# Designing an antibody Fv against a putative plasmid stabilisation protein

The starting design is an antibody Fv that rests its VH loops against an arginine-rich patch of the target, a putative plasmid stabilisation system protein from Acetobacteraceae.

Target: MELIYEPAALRDLKGLPKADAKRIMEALRLVVDRYPQRQSFVTEMQGAPGYWRLRKGDWRAIYRQTGTTIEVIRIGKRGEIYE

Starting design: VH: QVQLVQSGAEVKKPGASVKVSCKASGYTFTEYYIHWVRQAPGQGLEWMGYIDPADGKTKYHQNFKDRVTMTRDTSISTAYMELSRLRSDDTAVYYCARDLDGDSVKEGFGYWGQGTTVTVSS VL: DIVMSQSPSSLSASVGDRVTITCKSSQSILLSSINVYLLAWYQQKPGKSPKLLIYWAKTRASGVPDRFSGSGSGTDFTLTISSLQPEDFATYYCQQLYSGSTFGQGTKLEIK

Predicted starting complex, target first:
Amino acid sequence: MELIYEPAALRDLKGLPKADAKRIMEALRLVVDRYPQRQSFVTEMQGAPGYWRLRKGDWRAIYRQTGTTIEVIRIGKRGEIYE
Amino acid sequence: QVQLVQSGAEVKKPGASVKVSCKASGYTFTEYYIHWVRQAPGQGLEWMGYIDPADGKTKYHQNFKDRVTMTRDTSISTAYMELSRLRSDDTAVYYCARDLDGDSVKEGFGYWGQGTTVTVSS
Amino acid sequence: DIVMSQSPSSLSASVGDRVTITCKSSQSILLSSINVYLLAWYQQKPGKSPKLLIYWAKTRASGVPDRFSGSGSGTDFTLTISSLQPEDFATYYCQQLYSGSTFGQGTKLEIK
């Protein structure tokens, strides 16, 4: 299982407090490392098949899962990650 | 069992202010944005803005920016919308609404209060 | 503001009819990151709060009957009721959520 960050997600990470960015990156690593076990902090998006949301405190990540690749699209605060 | 319960009807004179409350229950209040939408008699829906209850940050529609204030009290899970310098065309039903999913303001409003009628007449 | 233009403003139909309501946005409302259109549809009955029917142009909200469907691409969107029921007579609104939010003017669906 491969973890890839899109350019937009990397820019998003630079905008987060360092501790929060680390926490989100570690949670995404866990999703990859424990695959195919579904983690309790992720949910597949009903209206966008193959797209997932990760939740940690006030922070969210959106990723796409295709085969053996998890591609992180956006990272941001709850309610703002689609801005 | 998500529920948004609004304060009762108000009658105001032009130039006054009105403050409508929206008490939330059945979910974690700070995890979901609260939007305010109004509907004048016989008219459509008009979005006024939102508040993030977690930190109190707001976004207002340009038409209301100079007159609206949205606040919340997390200790009682209640959001407020105050509209100042009222005029007769502010007569409407005012709704609070919650996002369908707390992670996005972009999916639509899944839960609505019952509405509060505000009548502005001289 | 992104303008949402609904048509028709009203229509009359009979139980069992197929009904279509259109909504056009003045600019793109595509969220390219997850490839969904940021458009919702609501039903509102007199004296009641709006009820969410469809989000992201074509995804039915929980508990919404499958006779309601949404479609569209670009700036043109359609709500379809495949077999009209007595409880479907209401006013319908589209909503964009791309930049703040704006609603269409509404479509009143009346019994013929």

Numbering runs sequentially along each chain. Binder residues are marked VH or VL, and unmarked residues belong to the target.

In CDR-H3, VH Asp103 forms salt bridges with Arg53, Arg55 and Arg60, and its backbone hydrogen-bonds to that of Gly79. VH Asp101 pairs with Arg53, and VH Asp52 with Arg78. The VL loops cover Met45, Gln46, Gly47, Tyr51 and Tyr82. All structures and binding effects here are computed, and none has been tested experimentally.

## 1. VL Leu31

Should we worry that isoleucine in place of VL Leu31 might harm binding?

Prediction: Yes, binding is expected to worsen. Both side chains lie against Tyr82. Nearby, VH Ser104 loses that ring while VH Val105 gains it. Branching closer to the backbone may shift the fit, but the contacts give no clear cause.

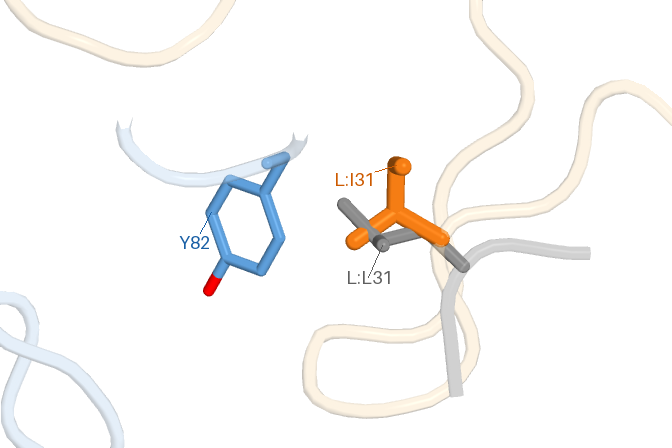
Isoleucine (orange) in place of VL Leu31 (gray), with target Tyr82 (blue). Each close-up shows one of several predicted models, with close polar atoms joined by dashes; a bond that most other predictions lack is treated as absent in the text.

## 2. VH Lys106

Where does the mutant with glutamine in place of VH Lys106 stand against the current lead?

Prediction: Behind it in modelled binding, so the starting design stays. Lysine grazes Tyr82 and Glu83, glutamine only Tyr82. Packing also lapses between VH Asp103 and Arg60, and between VL Ile34 and Tyr82, so the cost may be indirect.

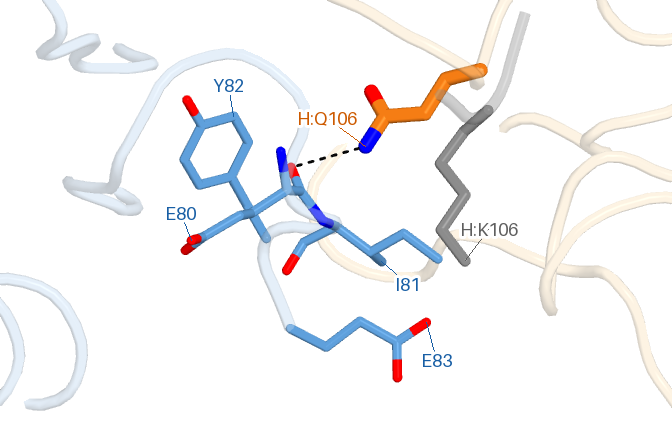
Glutamine in place of VH Lys106, with target Glu80, Ile81, Tyr82 and Glu83.

## 3. VH Val105, VL Leu30 and VL Ser33

Would proline in place of VH Val105, phenylalanine in place of VL Leu30 and leucine in place of VL Ser33 mature affinity?

Prediction: Yes, computed affinity improves, and this mutant becomes the current lead. Where serine only brushes the target, VL Leu33 nestles against Ile73, Arg74 and Tyr82. VH Pro105 also settles on Tyr82, which VL Leu31 and VL Ile34 give up. VL Phe30, like its predecessor, makes no lasting contact. Added nonpolar packing plausibly helps, though no single substitution can take the credit.

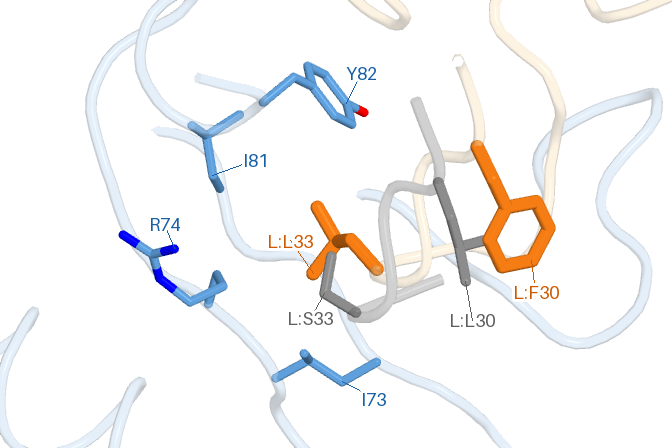
Leucine in place of VL Ser33 and phenylalanine in place of VL Leu30, with target Ile73, Arg74 and Tyr82.

## 4. VH Asp103

Could threonine in place of VH Asp103 weaken the interaction?

Prediction: Yes, weaker binding is expected. Aspartate lies against Arg53 and pairs with Arg55 and Arg60, whereas threonine only skims Arg53 and Tyr82. A neutral side chain cannot form those salt bridges, which probably explains the loss.

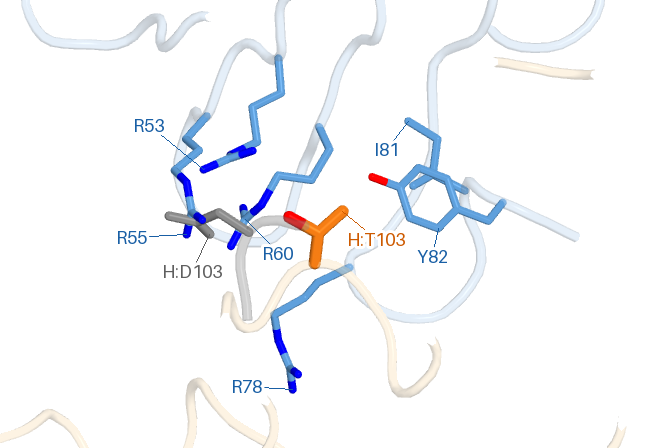
Threonine in place of VH Asp103, with target Arg53, Arg55, Arg60 and Tyr82.

## 5. VH Glu31

Would glutamine in place of VH Glu31 disrupt binding?

Prediction: No, modelled binding looks undisturbed, and the current lead stays. A salt bridge to Arg55 gives way to a hydrogen bond with Arg60, while the backbone bond to Arg78 persists. Charge seems dispensable here.

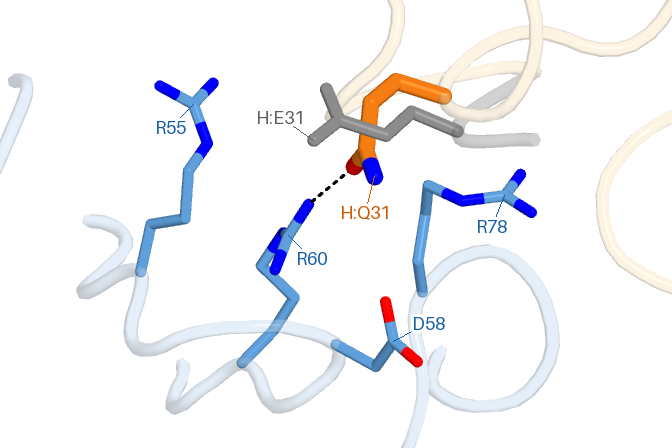
Glutamine in place of VH Glu31, with target Arg55, Arg60 and Arg78.

## 6. VH Gly110

Would glutamate in place of VH Gly110 tighten or loosen the grip?

Prediction: The modelled grip tightens, and the substitution is kept. Neither residue holds the target directly. Elsewhere, Arg78 gains packing from VH Tyr33 and a backbone hydrogen bond from VH Gly102, while VL Trp56 leaves Met45. Replacing a flexible glycine may help shape CDR-H3.

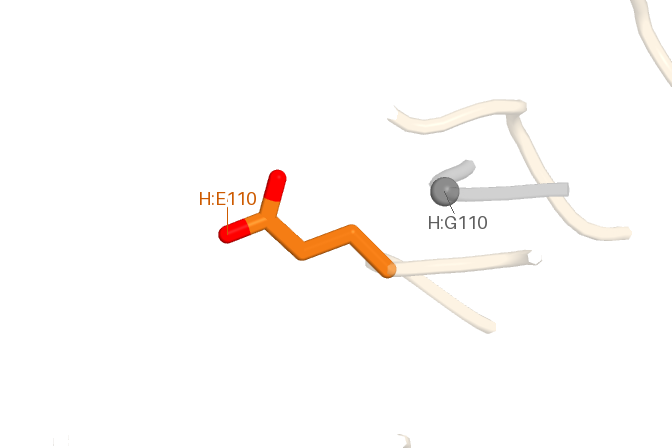
Glutamate in place of VH Gly110, with no target residue near enough to draw.

## 7. VL Trp56

Is there reason to fear for binding with tyrosine in place of VL Trp56?

Prediction: No, computed binding stays about the same, and tryptophan remains in the current lead. Either flat ring covers Gly47, whose lack of a side chain allows close approach. VH Asp101 gains a salt bridge to Arg55 as VH Lys106 loses one to Glu83.

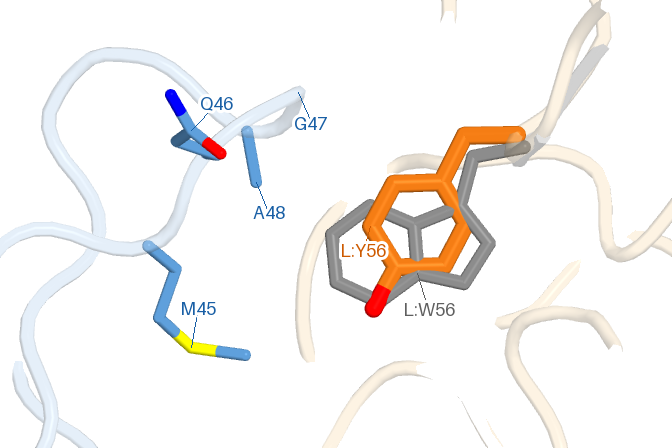
Tyrosine in place of VL Trp56, with target Met45, Gln46, Gly47 and Ala48.

## 8. VH Thr30

How does glutamine in place of VH Thr30 compare with the current lead?

Prediction: About level in expected binding, so it is not adopted. Both residues scarcely reach Arg78. The bridge from VH Lys106 to Glu83 again disappears without evident cost.

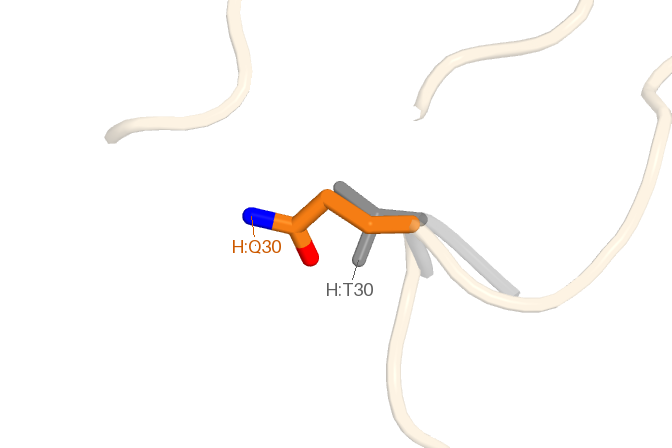
Glutamine in place of VH Thr30, with no target residue near enough to draw.

## 9. VH Gly102, VH Ser104 and VL Ala61

Would proline in place of VH Gly102, aspartate in place of VH Ser104 and valine in place of VL Ala61 count as affinity maturation?

Prediction: No, together they erode predicted affinity. VH Asp104 trades packing against Tyr82 for a salt bridge with Arg53. VH Pro102 loses glycine's hydrogen bond to Arg78, and VH Asp103 loses its backbone bond to Gly79. VL position 61 stays off the target. The new charge pair apparently cannot repay these losses.

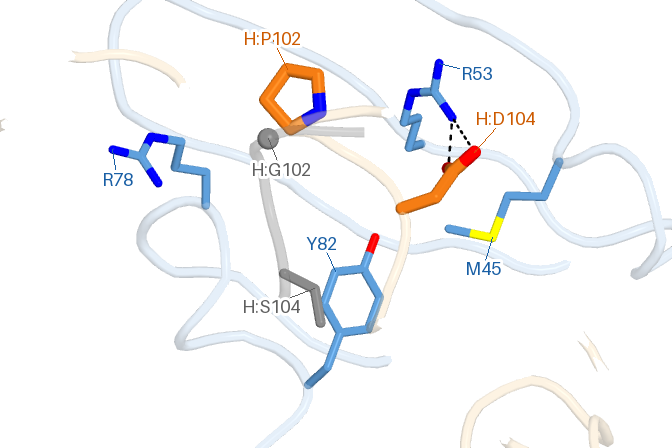
Aspartate in place of VH Ser104 and proline in place of VH Gly102, with target Arg53, Arg78 and Tyr82 and the old binder overlaid on the new pose.

## 10. VH Ser104

Could aspartate in place of VH Ser104 weaken the interaction by itself?

Prediction: Yes, it is expected to. Aspartate still touches Tyr82 and now hydrogen-bonds to the Gly79 backbone, but the bonds from VH Asp103 to Gly79 and VH Gly102 to Arg78 vanish. An extra acid here seems to unsettle its neighbours.

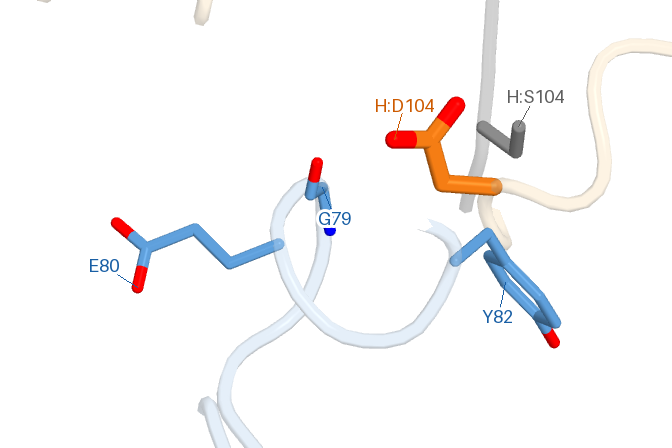
Aspartate in place of VH Ser104, with target Gly79, Glu80 and Tyr82.

## 11. VH Asp103, VH Ser104 and VL Thr59

Would isoleucine in place of VH Asp103, lysine in place of VH Ser104 and alanine in place of VL Thr59 disrupt binding?

Prediction: Yes, computed binding is severely disrupted. The original residues engage the arginine patch, Tyr82 and Gly47 respectively. The mutant cannot be placed reliably, so its contacts are unknown. Removing an acid and adding a base beside several arginines is a plausible cause.

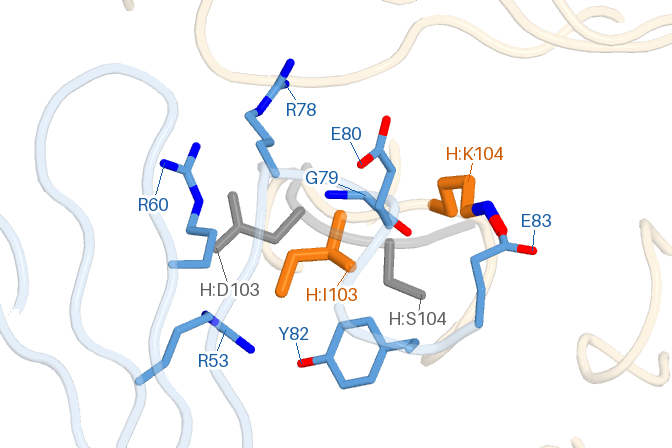
Isoleucine in place of VH Asp103 and lysine in place of VH Ser104, with target Arg53, Arg60, Arg78 and Tyr82.

## 12. VH Asp101, VH Ser104 and VL Tyr55

Would glutamine in place of VH Asp101, phenylalanine in place of VH Ser104 and valine in place of VL Tyr55 tighten or loosen the grip?

Prediction: The modelled grip loosens greatly. VH Gln101 reaches Gln46 and bonds to Arg53 through its backbone, but the salt bridge is gone. VH Phe104 touches Met45 as well as Tyr82, while framework VL Val55 loses tyrosine's faint contact with Gln46 and Gly47. VH Gly102 releases Arg78, and VL Leu33 leaves Ile73. The blame cannot be assigned to one substitution.

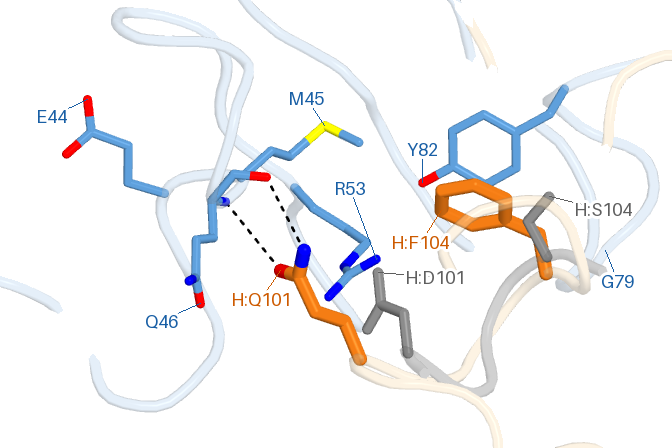
Glutamine in place of VH Asp101 and phenylalanine in place of VH Ser104, with target Met45, Gln46, Arg53 and Tyr82.

## 13. VH Ser104

Should we worry about isoleucine in place of VH Ser104?

Prediction: No, it seems to leave computed binding alone, and serine stays. Isoleucine rests on Tyr82 as serine does, and VL Trp56 picks up Ala48. The position evidently tolerates some uncharged bulk.

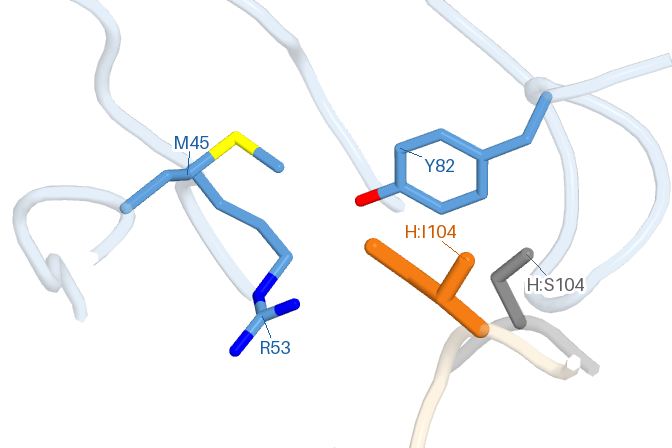
Isoleucine in place of VH Ser104, with target Met45, Arg53 and Tyr82.

## 14. VH Asp99, VL Trp56 and VL Ser99

Where does the mutant with proline in place of VH Asp99, tyrosine in place of VL Trp56 and arginine in place of VL Ser99 stand?

Prediction: Ahead of the current lead in modelled binding, so all three are kept. Tyrosine covers Gly47 as tryptophan does, and neither position 99 steadily touches the target before or after. VL Asn35 newly meets Tyr51. Since tyrosine alone is neutral, one or both of the others probably contribute indirectly.

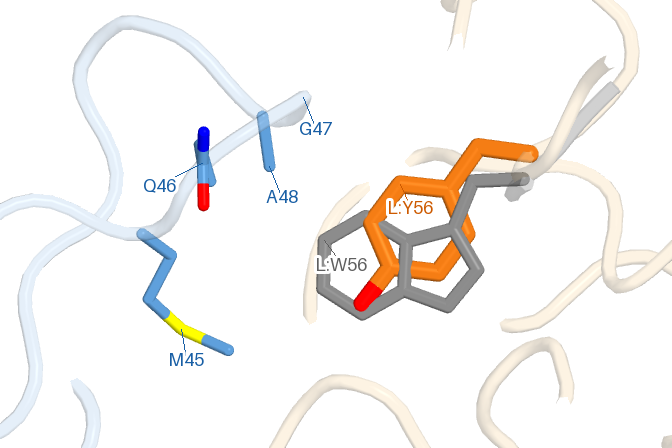
Tyrosine in place of VL Trp56, with target Met45, Gln46, Gly47 and Ala48.

## 15. VH Gly102, VH Ser104 and VL Leu33

Would proline in place of VH Gly102, isoleucine in place of VH Ser104 and phenylalanine in place of VL Leu33 mature affinity?

Prediction: No, expected affinity falls sharply. VH Pro102 keeps the bond to Arg78 this time, and VH Ile104 keeps Tyr82. VL Phe33 retains Ile73, Arg74 and Tyr82 but misses Ile62. VH Asp103 loses Gly79, VL Ile34 loses Ala48, and VL Asn35 loses Tyr51. Isoleucine alone is tolerated, which points to proline, phenylalanine or the combination.

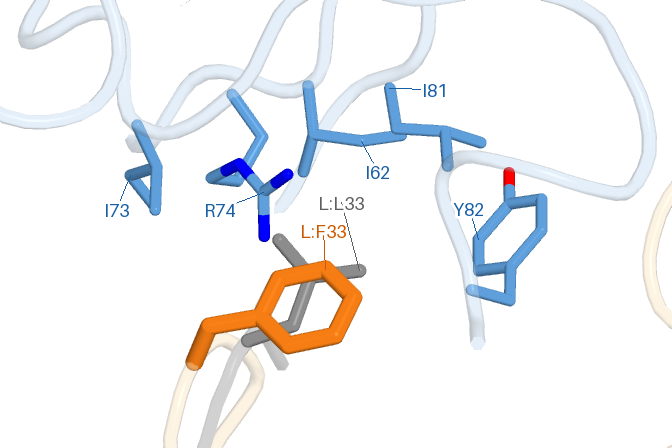
Phenylalanine in place of VL Leu33, with target Ile62, Ile73, Arg74 and Tyr82.

## What this target wants

The best design is mutant 14, which also carries the substitutions of mutants 3 and 6. It is predicted to bind far better than the start, with a confidently modelled interface.

Final design: VH: QVQLVQSGAEVKKPGASVKVSCKASGYTFTEYYIHWVRQAPGQGLEWMGYIDPADGKTKYHQNFKDRVTMTRDTSISTAYMELSRLRSDDTAVYYCARPLDGDSPKEGFEYWGQGTTVTVSS VL: DIVMSQSPSSLSASVGDRVTITCKSSQSIFLSLINVYLLAWYQQKPGKSPKLLIYYAKTRASGVPDRFSGSGSGTDFTLTISSLQPEDFATYYCQQLYRGSTFGQGTKLEIK

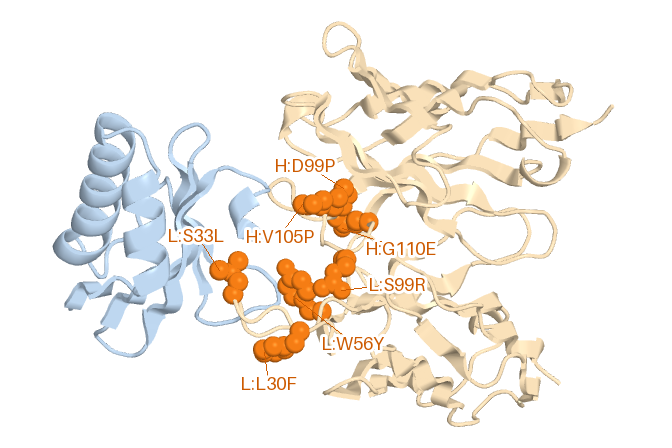
The final complex, with the target pale blue, the binder pale orange and side chains that differ from the start as orange spheres.

The predictions favor well-placed acids facing the arginines: VH Asp103 amid Arg53, Arg55, Arg60 and Arg78, supported by VH Asp101 and VH Asp52. They also favor preserving the backbone bonds from VH Gly102 to Arg78 and from VH Asp103 to Gly79.

Beside this charged patch, they favor aliphatic packing, with VL Leu33 against Ile62, Ile73, Arg74 and Tyr82, and VL Ile34 against Met45, Ala48 and Tyr51. Tryptophan or tyrosine suits VL position 56, and serine or isoleucine suits VH position 104. Residues outside the contact surface, such as VH Glu110, can help too.

They disfavor removing the charge at VH Asp103, glutamine in place of VH Lys106, aspartate in place of VH Ser104 and isoleucine in place of VL Leu31. Proline in place of VH Gly102 also deserves caution, though it appears only alongside other substitutions.